A glutamate on a helix of 50S ribosomal protein L38e, from the TACK group of archaea, lay at the centre of the site, where the backbone of a nanobody loop gathered around it.

Target sequence: MIDRCNEMPQEIKDREEFLKKMEYAEKIIVVRRLPRYIKIKARTKRRLYTIKLYDEKEAEEILKHAKVDVIEY

Starting nanobody: QVQLVESGGGLVQPGGSLRLSCAASRSISGAIEVGWYRQAPGKERESVASHGLLGSTDYADSVKGRFTISRDNAKNTVYLQMNSLKPEDTAVYYCTTRLNARSPPSWGQGTQVTVSS

The two are predicted to dock like this:
Amino acid sequence: MIDRCNEMPQEIKDREEFLKKMEYAEKIIVVRRLPRYIKIKARTKRRLYTIKLYDEKEAEEILKHAKVDVIEY
Amino acid sequence: QVQLVESGGGLVQPGGSLRLSCAASRSISGAIEVGWYRQAPGKERESVASHGLLGSTDYADSVKGRFTISRDNAKNTVYLQMNSLKPEDTAVYYCTTRLNARSPPSWGQGTQVTVSS
Repeated sequence: MIDRCNEMPQEIKDREEFLKKMEYAEKIIVVRRLPRYIKIKARTKRRLYTIKLYDEKEAEEILKHAKVDVIEY
Repeated sequence: QVQLVESGGGLVQPGGSLRLSCAASRSISGAIEVGWYRQAPGKERESVASHGLLGSTDYADSVKGRFTISRDNAKNTVYLQMNSLKPEDTAVYYCTTRLNARSPPSWGQGTQVTVSS
């Protein structure tokens, strides 16, 4: 599907807001660069949403809600 | 569907060690959680250890410091190292995996661990 506009990746800082976007994700990607950060990316039909975390346990709790298989980069 | 087969159980004396293995029929590298449960005779099944996709671990208070869960994604295998075993650890031990939140967990058939003099 072709992106309909200049939809740029969007960082979400609030965990609960990110979980709502993750409900519609077609692909979930995790990028682990500790100790600097972990990013979880939720690719939806509209946009790529990203949350940046600094704690592995918090990232694990978010990933437990993934409704599609998770791909680690 | 992931098929899981546990091995490594047996009879051991108190203070001894065992290493349980759980072979998965397909890749578990993306599984959001793998873990071990146990069920002693006449008791409810209880969580023993869990290992998240990112390596976060959690343990029942009764086994902390004695048991270690690990995952070898290259071999599609989950391990439970059990040290300083006690008679209270006697149970059938079950391996479990969960691929994602939409899927129910898969379970193995269990392996018996008996700790007795």

Positions were numbered sequentially along each chain, without an antibody numbering scheme. Every structure, and every gain, loss or lack of change in binding, was computed rather than measured.

That glutamate was the target's E60, and it made hydrogen bonds with the backbone of the binder's CDR2 residues L53 through S56. The binder's L54 lay among target V30, R32, E56, A59, E60 and L63. From CDR1, I32 rested on target K64, while N100, A101 and R102 of CDR3 followed the target from H65 to D69. Each design was made from, and compared with, the best sequence so far, the parent sequence.

The first design changed N to Q at position 100, and predicted affinity was much lower. This CDR3 asparagine had lain against target K67 and V68 and hydrogen-bonded to D69. With glutamine, no reliable complex emerged. The extra methylene may have carried the amide past its partner.

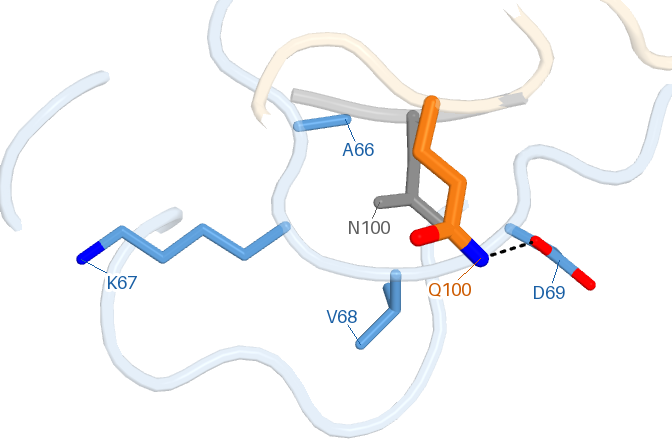
N to Q at position 100 near target K67, V68 and D69, with the old side chain gray, the new one orange and target residues blue. Each close-up shows one of several predicted models, with close polar atoms joined by dashes; a bond that most other predictions lack is treated as absent in the text.

With A to Y at position 101, predicted binding was reduced. The alanine had touched target H65 and shared a backbone hydrogen bond with A66. The variant could not be placed with confidence; perhaps a ring was too bulky where the two backbones came so close.

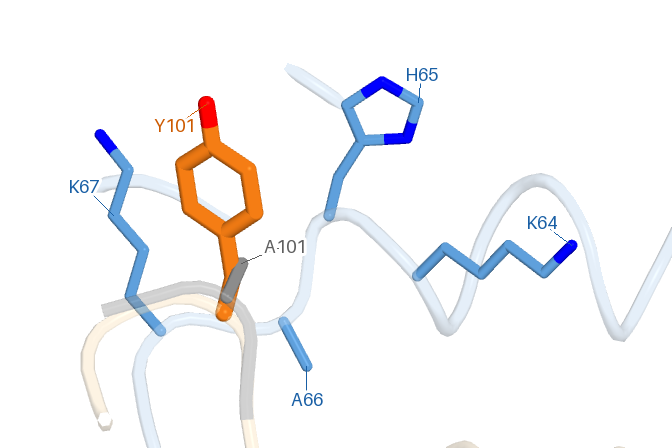
A to Y at position 101, beside target H65 and A66.

Three substitutions came together next, G to R at position 52, L to I at 54 and A to E at 101, and predicted affinity fell sharply. G52 had only grazed target E60, whereas L54 and A101 had been well engaged. No dependable binding mode remained, and the effects of the new charges and the altered branching could not be separated.

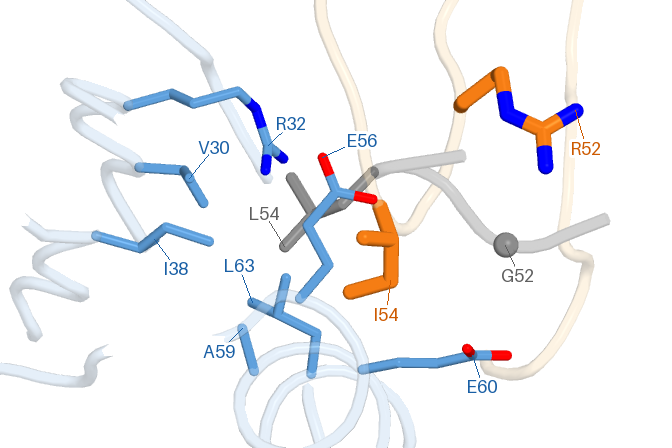
L to I at position 54 and G to R at 52, near target V30, R32, E60 and L63.

Combining I to F at position 32, L to V at 99 and N to Y at 100 greatly reduced predicted binding. Aromatic rings replaced the binder's contacts with target K64 and K67 to D69, while L99 had merely brushed D69. Crowding was plausible, but the complex was too uncertain to show it.

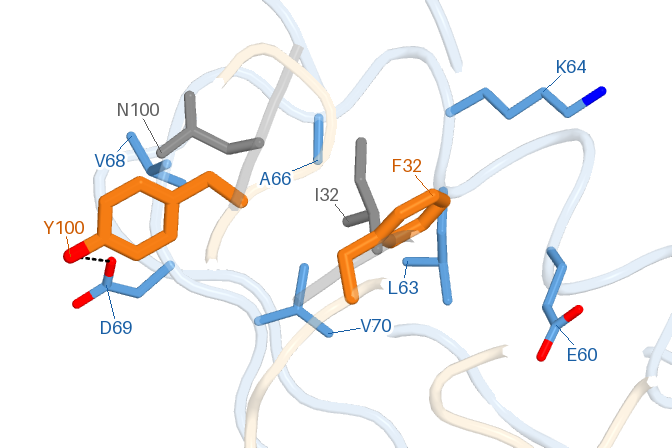
N to Y at position 100 and I to F at 32, near target K64, V68 and D69.

For R to Y at position 102, predicted affinity was lower. The arginine had lain along target K67, probably through the hydrocarbon parts of two like-charged side chains. Tyrosine removed that pairing of charges, yet gave no trustworthy placement.

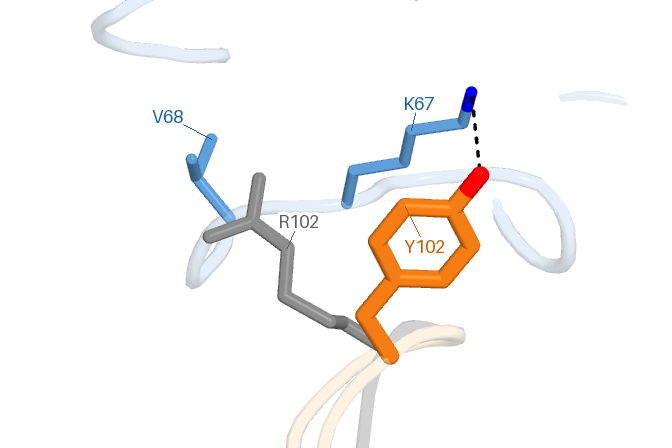
R to Y at position 102, with target K67 and V68.

On its own, I to F at position 32 left predicted affinity far lower. Isoleucine had rested on target K64, whose long stem offered a nonpolar surface, and phenylalanine yielded no convincing complex. Greasiness alone apparently did not suffice.

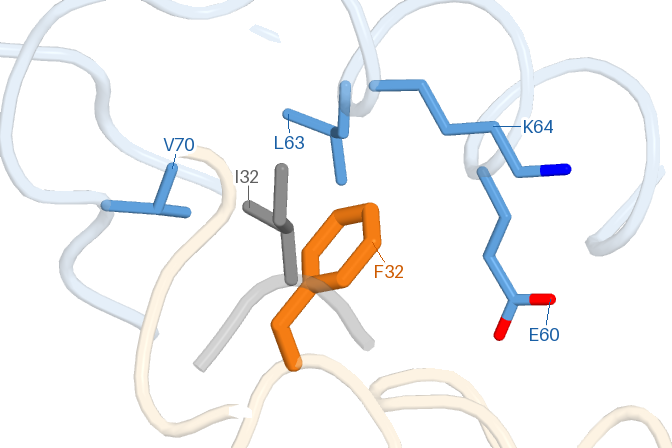
I to F at position 32, near target L63 and K64.

Changing S to R at position 103 improved predicted binding. Neither residue at this CDR3 position kept a steady contact with the target, so the contacts did not explain the result. An effect on loop shape or overall charge was possible. This design became the parent sequence.

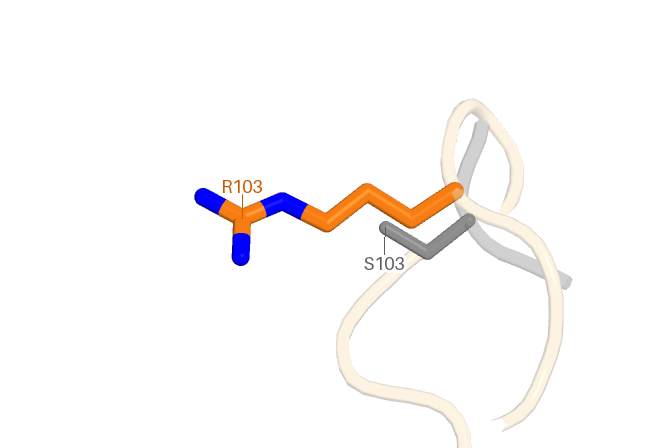
S to R at position 103, with no target residue close enough to be drawn.

After I to Q at position 32, predicted binding was strongly reduced. A flexible polar side chain replaced the one resting on target K64, and the binder lost its well-defined placement. Taken with phenylalanine, this suggested that both shape and nonpolar character mattered.

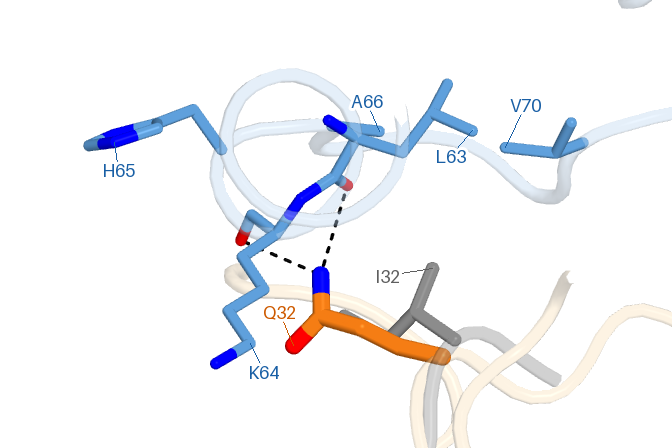
I to Q at position 32, near target L63, K64 and V70.

With S to V at position 56, predicted affinity was higher. Serine had touched only target E60. Valine kept that contact and the backbone hydrogen bond, and also reached E56 and K57. Its methyl groups probably covered the hydrocarbon stems of these charged helix residues. The valine joined R103 in the parent sequence.

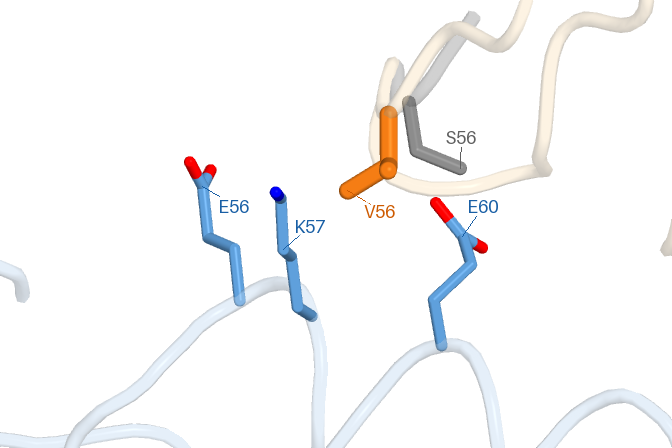
S to V at position 56, against target E56, K57 and E60.

The next design carried L to V at position 54, V to I at 56 and N to S at 100, and predicted affinity was much lower. It shortened the side chains facing target L63 and D69 and enlarged the one on the helix. Without a reliable complex, no single substitution could be blamed.

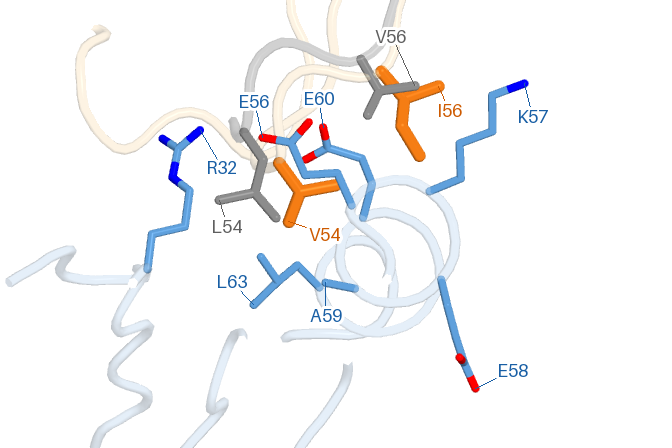
L to V at position 54 and V to I at 56, laid onto the earlier design's pose near target K57, E60 and L63.

Together, L to M at position 54, G to D at 55 and R to S at 102 greatly reduced predicted binding. G55 had hydrogen-bonded to target E60 through its backbone, so an aspartate there may have been repelled. However, the residues facing L63 and K67 changed too, and the binding mode was unresolved.

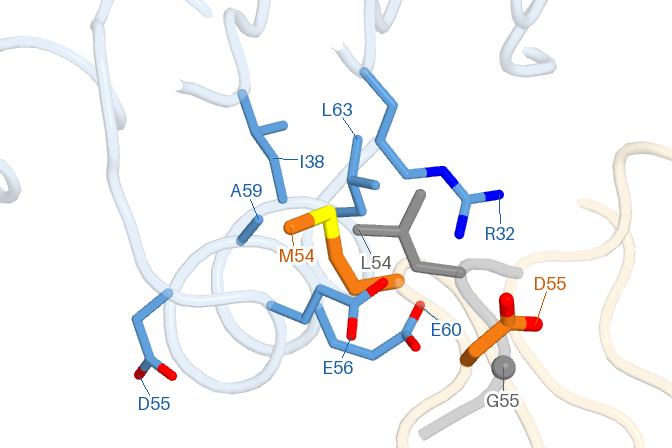
L to M at position 54 and G to D at 55, laid onto the earlier design's pose near target E56, E60 and L63.

R to Y at position 102, now in the parent sequence containing V56 and R103, again gave lower predicted affinity. This time the tyrosine was seen against target K67, as the arginine had been. Keeping that contact was evidently not enough.

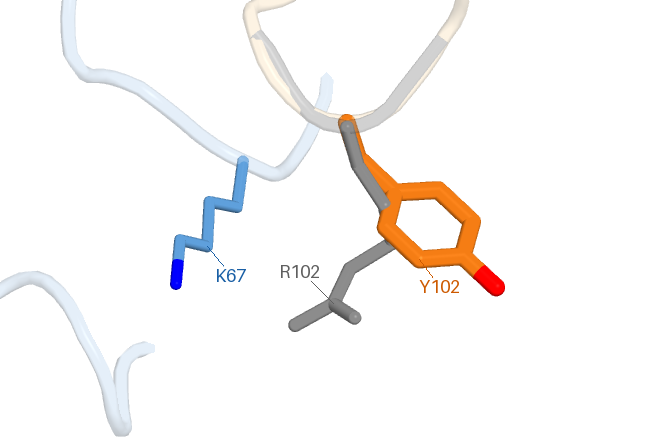
R to Y at position 102, beside target K67.

With L to F at position 53, L to A at 54 and R to Q at 102, predicted affinity dropped steeply. L53 had touched target V70, and R102 had touched K67. Alanine probably left much of the L54 pocket empty, although the three substitutions were not separated and no credible complex was obtained.

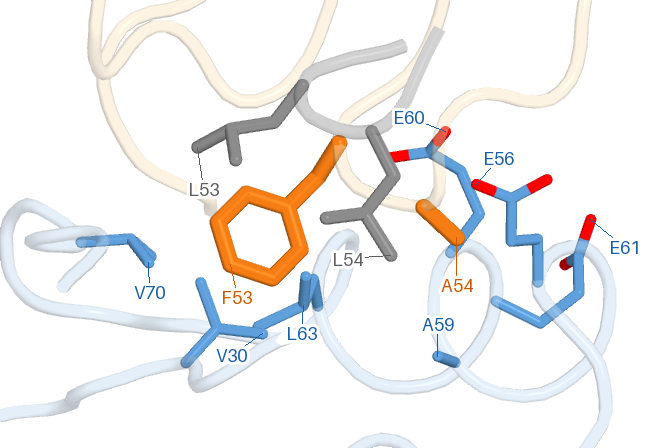
L to A at position 54 and L to F at 53, laid onto the earlier design's pose near target V30, L63 and V70.

A design with D to H at position 58, R to K at 98 and L to A at 99 showed improved predicted binding. Positions 58 and 98 had no lasting target contact before or after, and position 99 still only skimmed D69. Elsewhere, the binder's L54 regained a contact with target E56 that had lapsed, while a salt bridge present in the parent, from binder E33 to target K64, disappeared. The benefit may have been indirect and could not be assigned to any one substitution. All three passed into the parent sequence.

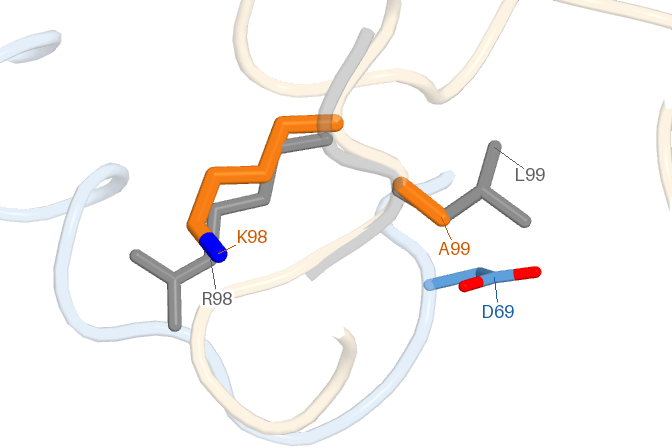
L to A at position 99 and R to K at 98, with target D69.

In this background, R to Y at position 102 made predicted affinity far lower. Tyrosine again lay against target K67, so the contacts left the loss unexplained. Across three backgrounds, arginine's charge or flexibility seemed to supply something the ring lacked.

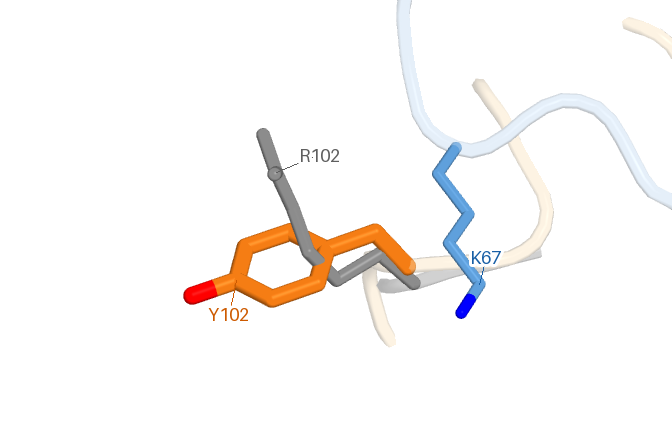
R to Y at position 102, next to target K67.

Substituting I to T at position 32 sharply reduced predicted binding. Threonine kept the branching of the residue that had rested on target K64, but was smaller and polar, and the placement became uncertain. As with phenylalanine and glutamine, the likely cause was a poorer nonpolar fit.

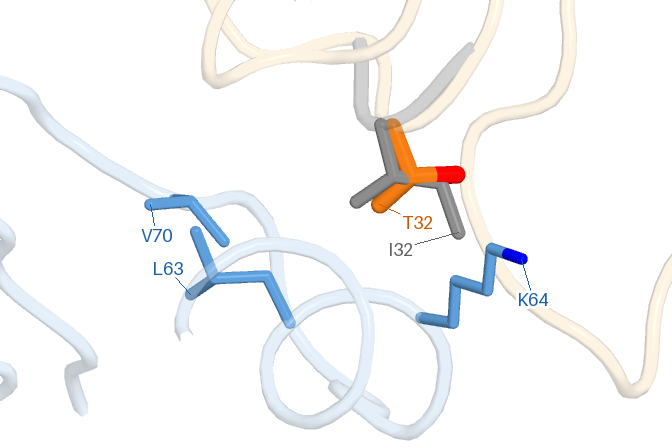
I to T at position 32, laid onto the earlier design's pose near target L63, K64 and V70.

For L to Y at position 54, V to G at 56 and N to I at 100, predicted affinity was much lower. The design put a ring in the leucine's pocket, removed the side chain covering target E56 and K57, and lost the amide that had bonded to D69. Any of these could have contributed, and no firm binding mode was found.

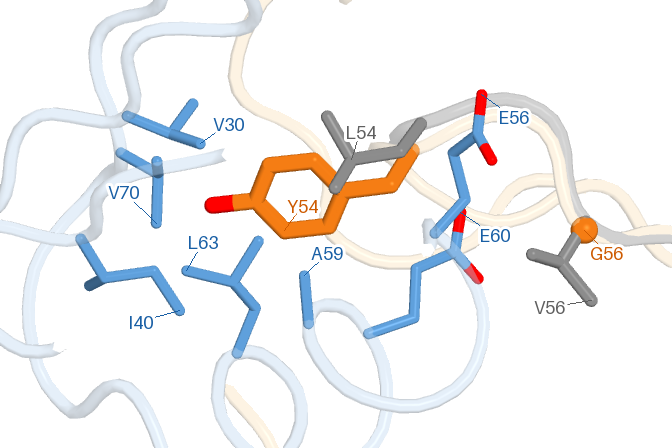
L to Y at position 54 and V to G at 56, laid onto the earlier design's pose near target V30, E56, E60 and L63.

With G to L at position 30, predicted binding was reduced. This CDR1 glycine had scarcely met target V70, and leucine made only glancing contact with V70, I71 and E72. Meanwhile the binder's L54 lost its contact with target V30 and its backbone hydrogen bond to R32. The added bulk may have nudged CDR2 out of position.

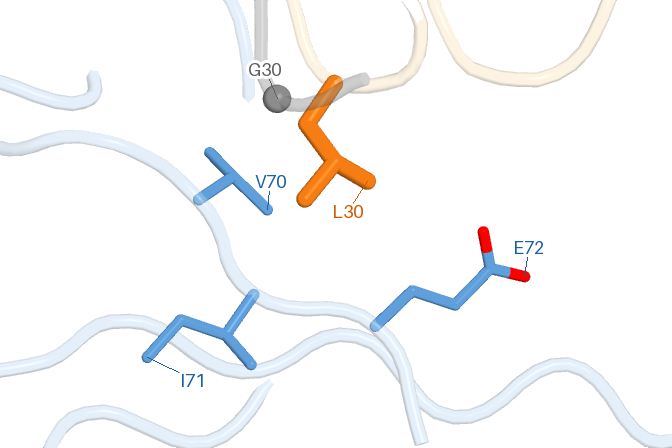
G to L at position 30, near target V70, I71 and E72.

Changing L to W at position 54 gave far lower predicted affinity. Tryptophan kept the leucine's neighbours, reached target I38 and hydrogen-bonded to E72. The binder's E33 also formed a salt bridge with target K64, and its H58 bonded to target E61. However, the backbone hydrogen bond to target R32 was lost, as were the contacts of binder L53 with V70 and binder V56 with E56. The ring apparently gained its reach by displacing the loop.

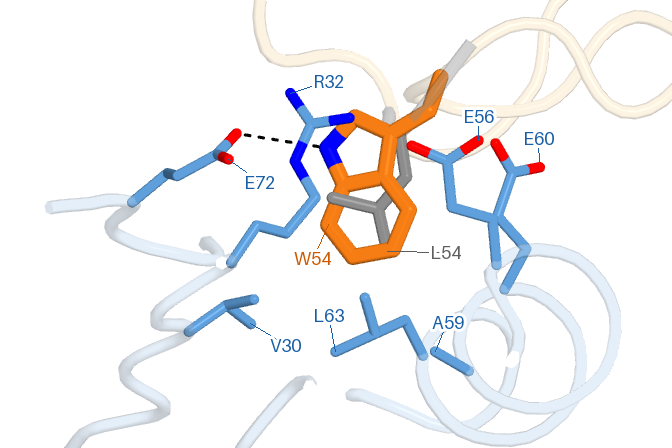
L to W at position 54, among target V30, R32, E60, L63 and E72.

The best design overall carried S to V at position 56, D to H at 58, R to K at 98, L to A at 99 and S to R at 103. Its predicted affinity was much higher than that of the starting nanobody, and its interface was modelled with confidence.

Final nanobody: QVQLVESGGGLVQPGGSLRLSCAASRSISGAIEVGWYRQAPGKERESVASHGLLGVTHYADSVKGRFTISRDNAKNTVYLQMNSLKPEDTAVYYCTTKANARRPPSWGQGTQVTVSS

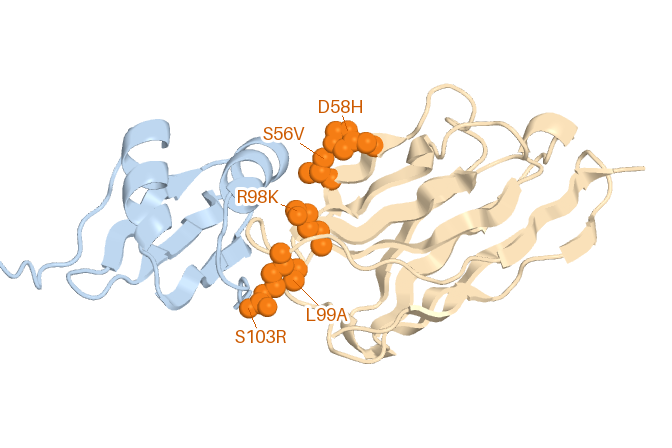
The whole final complex, with the target pale blue, the binder pale orange and the side chains that differ from the start as orange spheres.

For this target, the predictions favored a CDR2 backbone that hydrogen-bonded to E60, with L53 against target V70, G55 retained, and a small nonpolar valine at 56 covering the helix. Leucine at 54 suited the pocket by target V30, A59 and L63, though only tryptophan was tested there alone. They also favored isoleucine at 32 against target K64, a short amide at 100 for D69, a small residue at 101 beside H65 and A66, and arginine over tyrosine at 102 along K67. Away from direct contact, R103 and the combination of H58, K98 and A99 were preferred. They argued against aromatic rings at 32, 54, 101 and 102, polar residues at 32, a longer amide at 100 and bulk at 30, especially where extra contacts came at the cost of the backbone hydrogen bonds holding CDR2.